A binder at this site on Lectin A from Photorhabdus laumondii subsp. laumondii had to cover a chemically mixed surface. Tryptophans and small hydrophobic side chains lay across strands and loops, interspersed with polar side chains and backbone groups that are costly to bury without a hydrogen-bond partner. All structures and outcomes here were computed, and none was measured.

Target sequence: MSDWSGSVPANAENGKSTGLILKQGDTISVVAHGWVKYGRDNVEWAAPDGPVPNNPQPSSIATLVAKIANKKFAIGNGVLHKTVPVDGELILLFNDVPGTFGDNSGEFQVEVIIESRYSPLK

Starting binder sequence: MTRAEALLLAVRAIQRETRRILAENPALRFIFLGSPLSVDEEGDIVFSETVILVFDSGRLRVDLRFDAEKGRLEKRERRL

A model of the two together, with the target as the first chain:
Amino acid sequence: MSDWSGSVPANAENGKSTGLILKQGDTISVVAHGWVKYGRDNVEWAAPDGPVPNNPQPSSIATLVAKIANKKFAIGNGVLHKTVPVDGELILLFNDVPGTFGDNSGEFQVEVIIESRYSPLK
Amino acid sequence: MTRAEALLLAVRAIQRETRRILAENPALRFIFLGSPLSVDEEGDIVFSETVILVFDSGRLRVDLRFDAEKGRLEKRERRL
Repeated sequence: MSDWSGSVPANAENGKSTGLILKQGDTISVVAHGWVKYGRDNVEWAAPDGPVPNNPQPSSIATLVAKIANKKFAIGNGVLHKTVPVDGELILLFNDVPGTFGDNSGEFQVEVIIESRYSPLK
Repeated sequence: MTRAEALLLAVRAIQRETRRILAENPALRFIFLGSPLSVDEEGDIVFSETVILVFDSGRLRVDLRFDAEKGRLEKRERRL
């Protein structure tokens, strides 16, 4: 059903390689759920949309992102029919501050669907 | 409704209610017991979640269930 499903560990500083090779103009949908620890405090948890109960960061810190050709794109709990903006392998990443991944535990469960493949001649 | 649309609807409903519960009930610790995704006997995508909030005075177990096709969130709270 999905083109990829799997887990994205919160302590994986380089993210999770999906093996999906995307091209600019492809469209994808991504849905993610689950809870991770992003710190040692007993209440420091995050969903893919960010820390609970409310995201204290103004950006995508401690959220699930896509990384394609080393560029980051917001995912959170999900995107539907999102156009791929650059060529590359889809990497899924819990986007924590560099050097802070050591305290993280848990993983998100993620499904990826390639809705269409871009073909300018067809 | 597509699978992706149903999944996202369910996940967002569960996550929104979870965030509200955690905000309204400041606890010493949260314990998430899992968030299984299933398909029920009618073919509906169902998302469930259990969280335990730990206070100095006891624990609160919250079970959430959302059926994407019916658009209904069910919540059960139990003091432990």

The 80-residue minibinder met the site with its first helix and first two strands. Each step applied swaps to the best design so far, called the reference. Target residues are labelled as such, and all others belong to the binder.

## Step 1: F30M/P36S

In the first strand, F30 lay against target V43, W45 and V52, while P36 had no stable partner. Predicted affinity rose slightly with F30M/P36S, which became the reference.

M30 touched target N42, and neighbouring I31 gained backbone hydrogen bonds to target N42 and W45, although F32 lost its packing on both tryptophans. The strand seemed to have settled differently, but neither swap could be credited alone.

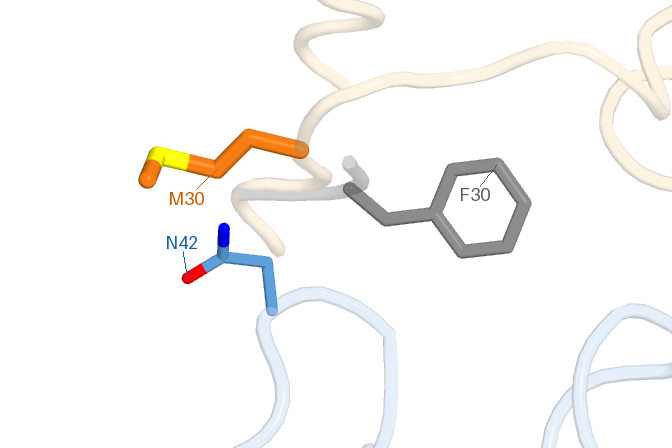
F30M near target N42, with the old binder laid onto the new pose, the old side chain gray, the new one orange and the target blue. These views use one predicted model apiece and draw its polar contacts as dashes; the description keeps to bonds found in a majority of the models.

## Step 2: Q15T/F47Q

Helix residue Q15 rested on target W35, and F47 in the second strand on target H33. With Q15T/F47Q applied, binding was expected to weaken, and the pair was dropped.

T15 hydrogen-bonded to target N77 instead of covering the tryptophan, while Q47 still touched the histidine. R12 lost its bond to the target G78 backbone. Several small losses may have added up.

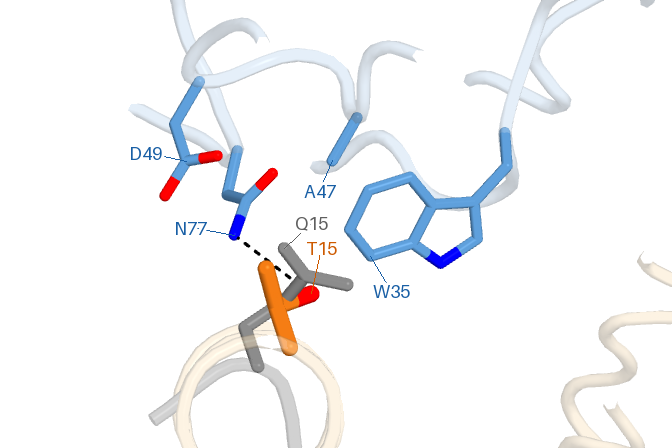
Q15T with target W35, A47, D49 and N77.

## Step 3: R12N/L33Y/S35N

R12 in the helix bonded to the target G78 backbone. In the first strand, L33 lay on target W35 and W45, and S35 grazed target H33, G34 and W35. Modelled binding held with R12N/L33Y/S35N, so the reference stayed.

N12 and N35 hydrogen-bonded to target N77 and H33 respectively, but Y33 found no lasting contact. New polar bonds may have offset the lost tryptophan packing.

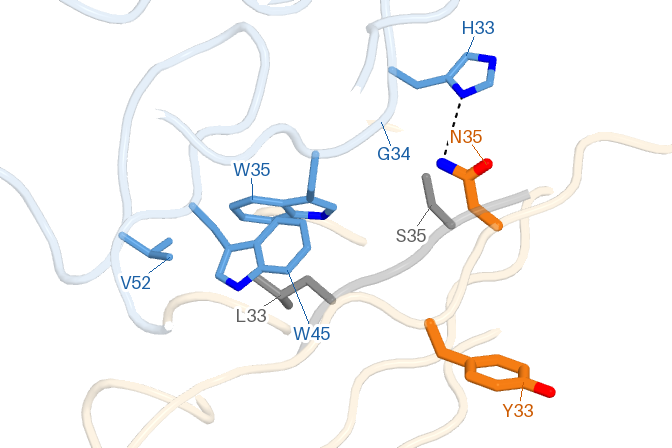
S35N and L33Y with target H33, G34, W35, W45 and V52.

## Step 4: Q15T/R29G

Q15 sat on target W35, and first-strand R29 only brushed target N42. Carrying Q15T/R29G, the binder was predicted to match the reference and was not kept.

T15 again turned to target N77, while R19 picked up target W35, possibly compensating. Threonine at position 15 thus did not always come with a penalty.

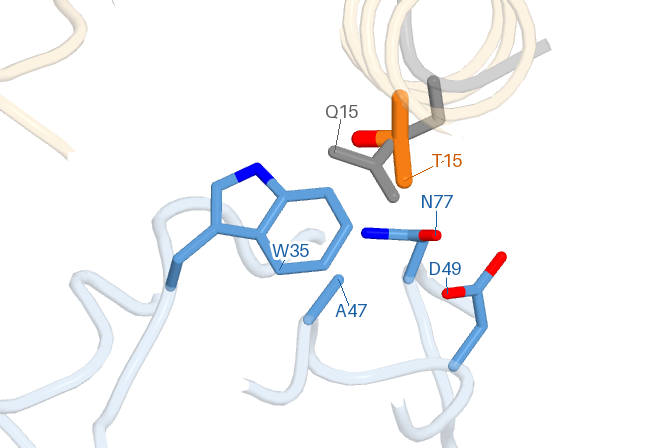
Q15T beside target W35, A47, D49 and N77.

## Step 5: L7M/R29G/S38T

Helix residue L7 touched target V31. In the first strand, R29 skimmed target N42 and S38 had no regular partner. The L7M/R29G/S38T variant was modelled as a stronger binder and became the reference.

M7 spanned target V31 and E111, while E5 gained target L80 and V11 gained target V31, although R3 lost its salt bridge to target E111. G29 remained marginal and T38 made no stable contact. Methionine's longer, flexible chain may have seated the helix better, but its share was not isolated.

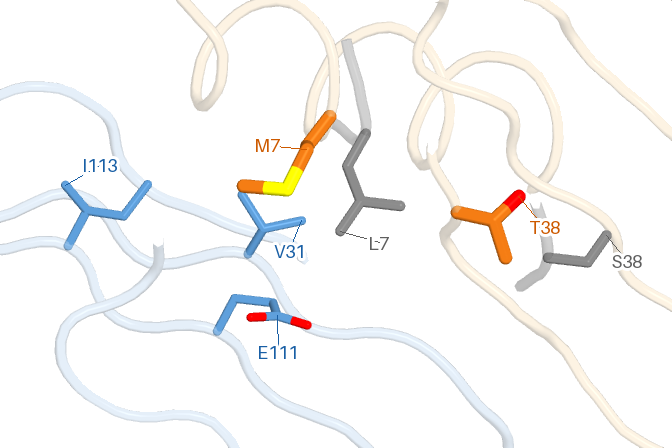
L7M and S38T with target V31, E111 and I113.

## Step 6: L28R/F47Q

First-strand L28 lay at the fringe, by target N42 and V43, and F47 leaned on target H33. The computed interaction was essentially unaffected by L28R/F47Q, and the reference stood.

R28 stayed peripheral and Q47 kept the histidine contact, suggesting that an aromatic ring was not essential at position 47. Both swaps from step 2 had now been tolerated with other partners.

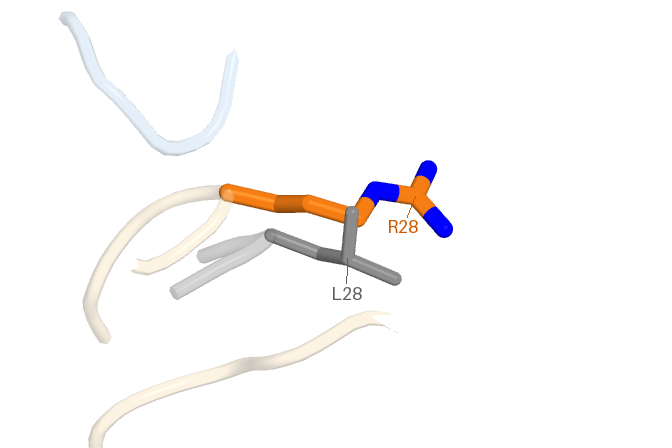
L28R, with no target residue close enough to be drawn.

## Step 7: L8M/G29V

L8 in the helix nestled against target N77, G78 and L80, while G29 grazed target N42 and V43. Predicted affinity fell with L8M/G29V, and neither swap was kept.

M8 reached target V31, G78, V79 and L80, but E5 and V11 lost the contacts gained in step 5. Methionine may have crowded its neighbours, or valine may have restricted a backbone that glycine had left flexible.

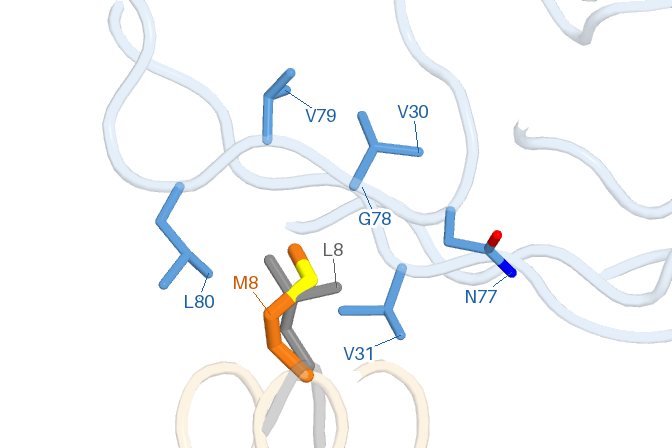
L8M among target V31, N77, G78, V79 and L80.

## Step 8: I31E/L37I

Along the first strand, I31 scarcely reached target W45 and L37 rested on target H33. With I31E/L37I applied, binding was expected to persist unchanged, so the reference remained.

E31 was just as marginal, and I37 kept the histidine contact. Position 31 probably tolerated a charge because its side chain contributed little to the interface.

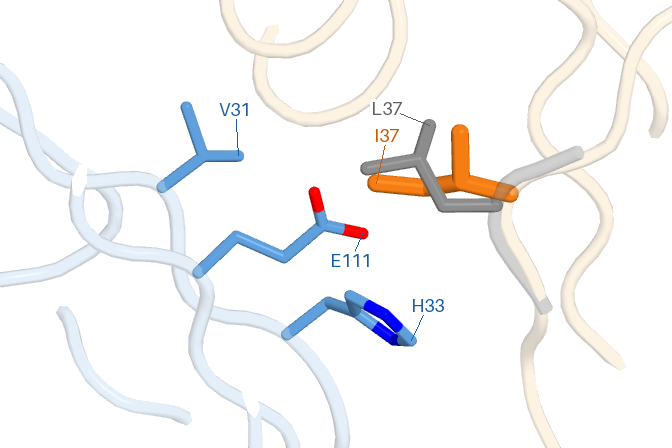
L37I with target V31, H33 and E111.

## Step 9: V11S/Q15F/S36L

In the helix, V11 sat among target V31, H33 and N77, and Q15 on target W35. First-strand S36 brushed target H33. Predicted binding worsened sharply with V11S/Q15F/S36L, which was discarded.

S11 hydrogen-bonded to target N77 and the target A32 backbone but left target V31. F15 covered target W35, A47 and D49, and L36 had no stable partner. Plausible costs were the loss of valine's nonpolar packing and a phenyl ring shielding an aspartate from water.

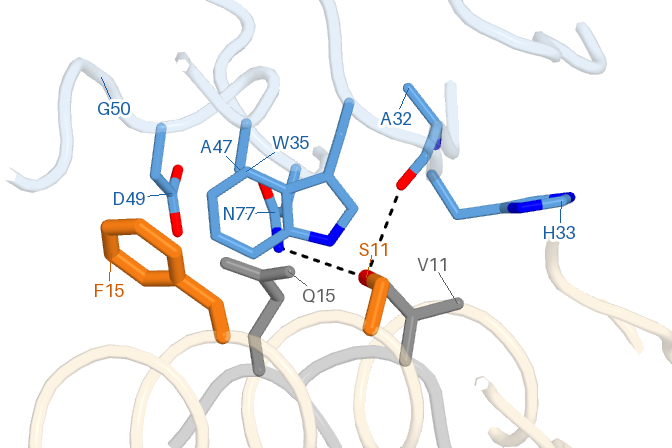
V11S and Q15F with target A32, H33, W35, A47, D49 and N77.

## Step 10: G29F/F32L/E49I

G29 skimmed target N42 and V43, first-strand F32 covered target G34, W35 and W45, and second-strand E49 hydrogen-bonded to target W35. Carrying G29F/F32L/E49I, the binder formed a far weaker modelled interaction than the reference and was set aside.

F29 reached target W45, while L32 and I49 simply packed against target W35. Hydrophobic contact apparently could not replace the broad ring at position 32, the hydrogen bond at 49, or both. Bulk at position 29 may also have hurt.

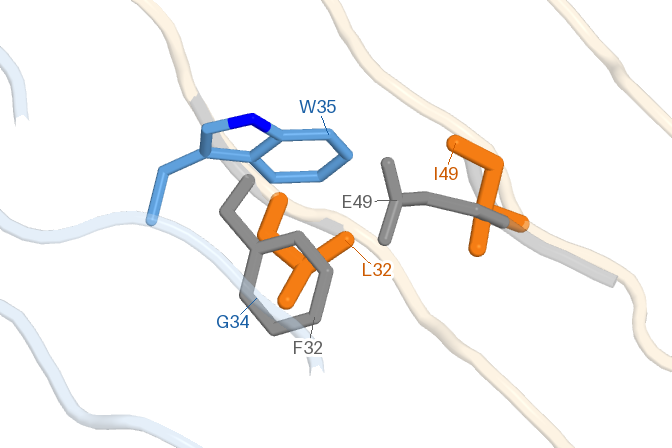
F32L and E49I by target G34 and W35, with the old binder laid onto the new pose.

## Step 11: V11S/R19L

V11 touched target V31, H33 and N77. Further along the helix, R19 lay against target W35 and P53 and bonded to the backbone of target G50 and P51. The V11S/R19L variant was modelled as a much weaker binder and was dropped.

S11 again exchanged packing for hydrogen bonds. L19 touched target W35, V52 and P53, but its side chain could not bond to the loop. Two large losses now cast suspicion on V11S, though neither isolated it.

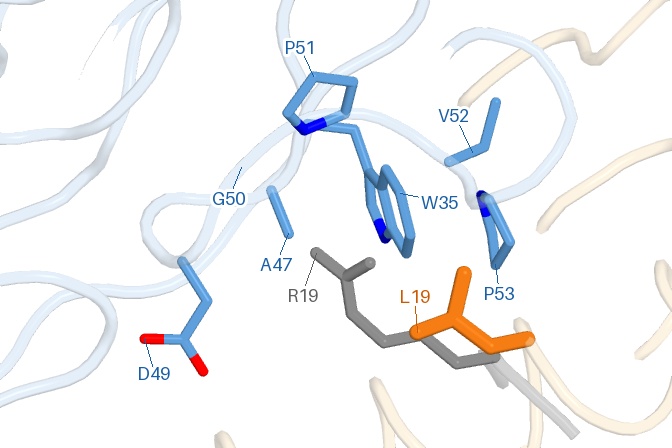
R19L with target W35, G50, P51, V52 and P53.

## Step 12: L8K/F32S

L8 lay on target N77, G78 and L80, and F32 on target G34, W35 and W45. The predicted interaction suffered heavily with L8K/F32S, leaving the reference in place.

The binder shifted on the target. K8 kept target G78 and L80 and added a bond to the glycine's backbone, whereas S32 made no lasting contact. As in step 10, a large loss accompanied removal of F32, suggesting an anchoring role, although lysine beside a hydrophobic patch may have contributed.

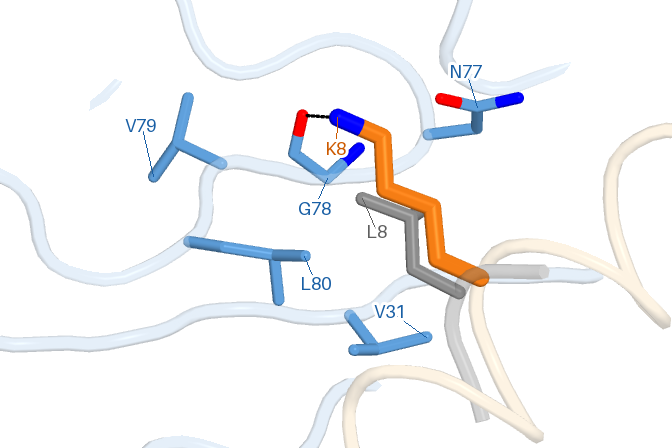
L8K among target V31, N77, G78, V79 and L80.

## Step 13: L22I/I31E

Helix residue L22 touched target V52 and P53, and I31 grazed target W45. Predicted affinity edged up with L22I/I31E, which became the reference.

I22 kept both partners and added target W35, while E31 stayed marginal. Branching closer to the backbone may have fitted the space beside the tryptophan better, though a contribution from E31 could not be excluded.

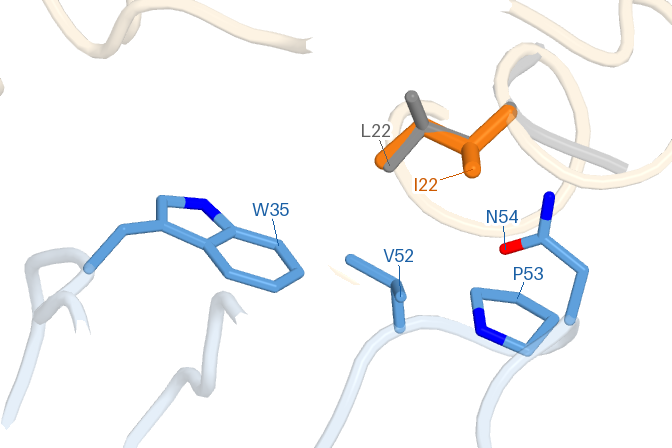
L22I with target W35, V52, P53 and N54.

## Step 14: M7Q/L28R

M7 bridged target V31 and E111, and L28 brushed target N42 and V43. With M7Q/L28R applied, binding was expected to stay level, and the swaps were not adopted.

Q7 retained target V31 and hydrogen-bonded to target E111, while R28 remained at the edge. Glutamine, similar in reach to methionine, seemed able to stand in for it.

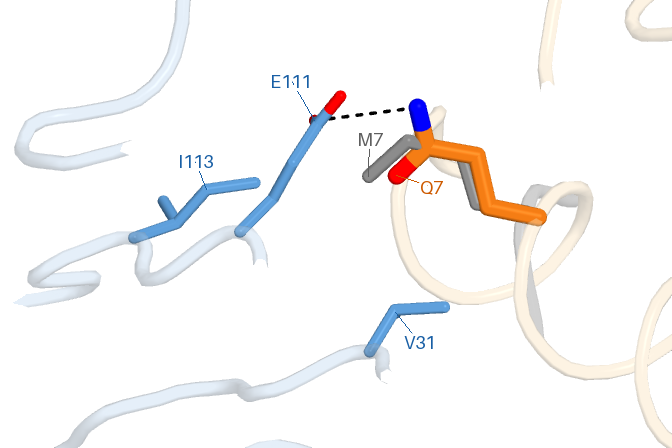
M7Q with target V31, E111 and I113.

## Step 15: L28R/S57D

L28 hardly met target N42 and V43, and loop residue S57 had no consistent target contact. Computed binding held with L28R/S57D, and the reference was retained.

Neither new side chain engaged the target further. Both charges probably stayed in water, where they would cost and contribute little.

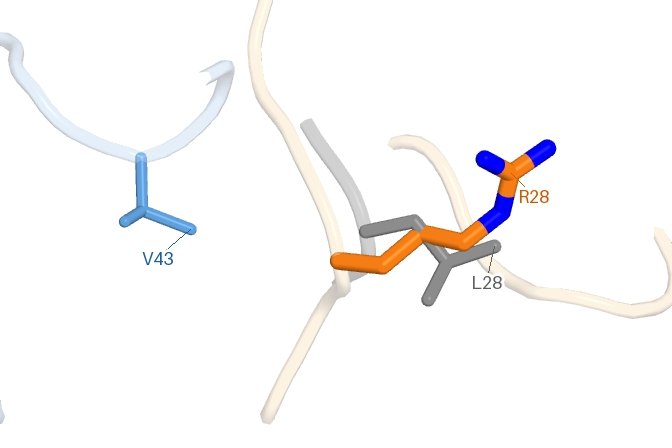
L28R near target V43.

## Step 16: A4I/E5Q

Early in the helix, A4 lightly touched target S29, V31, L80, I113 and E115, and E5 rested on target L80. Carrying A4I/E5Q, the binder was predicted to match the reference and did not replace it.

I4 packed against target S29, V31, L80 and I113, and Q5 kept target L80. The contacts did not explain why this fuller packing brought no gain.

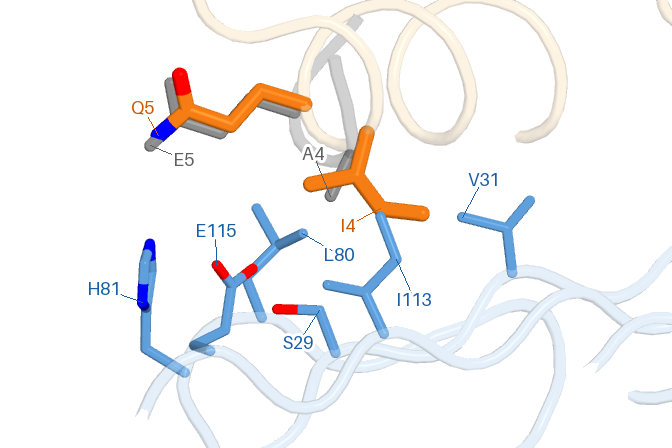
A4I and E5Q with target S29, V31, L80, H81, I113 and E115.

## Step 17: A4V/L28P/E49F

A4 skimmed the patch around target L80, L28 grazed target N42 and V43, and E49 hydrogen-bonded to target W35. The A4V/L28P/E49F variant was modelled as a far weaker binder and was discarded.

V4 packed against target S29, L80 and I113, P28 stayed peripheral, and F49 touched target W35 without the hydrogen bond. The parallel with step 10 suggested that this bond mattered, but proline, lacking a backbone NH, could also have disturbed the first strand.

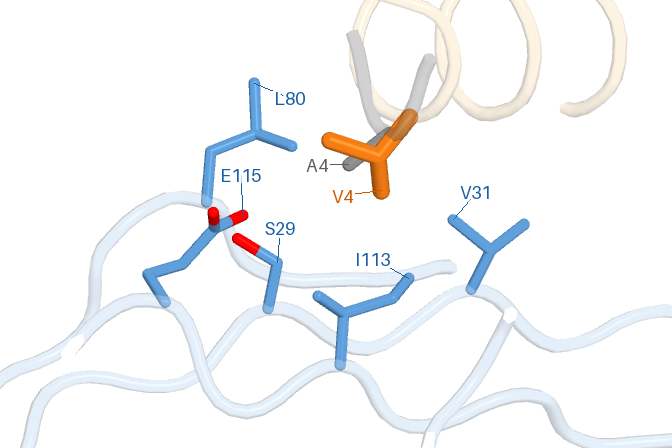
A4V with target S29, V31, L80, I113 and E115.

## Step 18: M7Q/F47R

M7 lay across target V31 and E111, and F47 against target H33. The predicted interaction suffered with M7Q/F47R, so the reference stood.

Q7 behaved as in step 14, and R47 both touched and hydrogen-bonded to target H33. Elsewhere, R12 lost its bond to target G78. Since M7Q had been tolerated earlier, arginine was the likelier cause, perhaps because one hydrogen bond did not repay partial burial of its charge.

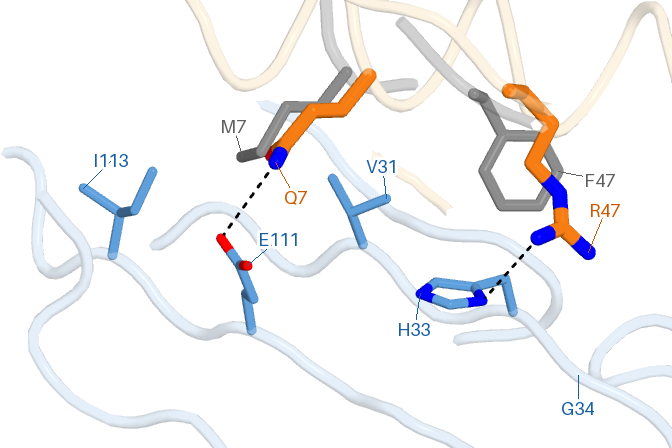
M7Q and F47R with target V31, H33, G34, E111 and I113.

## The resulting design

The best design was the reference set in step 13, carrying L7M/L22I/R29G/F30M/I31E/P36S/S38T. It was predicted to bind far better than the starting design, with a confidently modelled interface.

Final sequence: MTRAEAMLLAVRAIQRETRRIIAENPALGMEFLGSSLTVDEEGDIVFSETVILVFDSGRLRVDLRFDAEKGRLEKRERRL

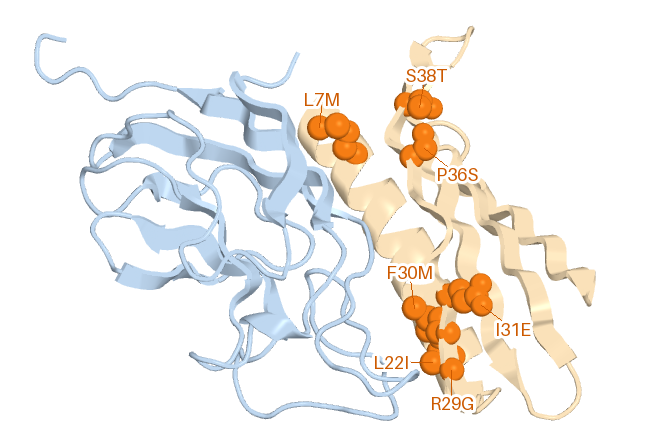
The whole final complex, with the target pale blue, the binder pale orange and side chains that differ from the start as orange spheres.

## What the predictions favored

The predictions favored surrounding target W35 with both packing and a polar partner. Q15, T18, R19, I22, M30 and F32 lay against it, and E49 supplied a hydrogen bond. M30 and F32 also covered target W45, the M30 backbone bonded to target N42 and W45, and R19 bonded to the backbone of target G50 and P51. The apparent preferences were an aromatic ring at position 32, an acceptor at 49, a long donor at 19 and a branched hydrophobe at 22.

Over target V31, N77 and L80, the favored helix had valine at 11, leucine at 8 and a long neutral side chain at 7, with R12 bonding to target G78. Target H33 was held by S35, L37 and F47, with glutamine tolerated at 47 in one of two pairings. Peripheral positions 28, 31 and 57 accepted charge.

Every large predicted loss removed V11, F32 or E49, always alongside other swaps, so the case for preserving these three remained an inference. With the same caveat, the predictions argued against lysine or methionine at 8, phenylalanine at 15, leucine at 19, proline at 28, bulky hydrophobes at 29 and arginine at 47. They favored keeping the established packing and hydrogen bonds over adding new contacts at their expense.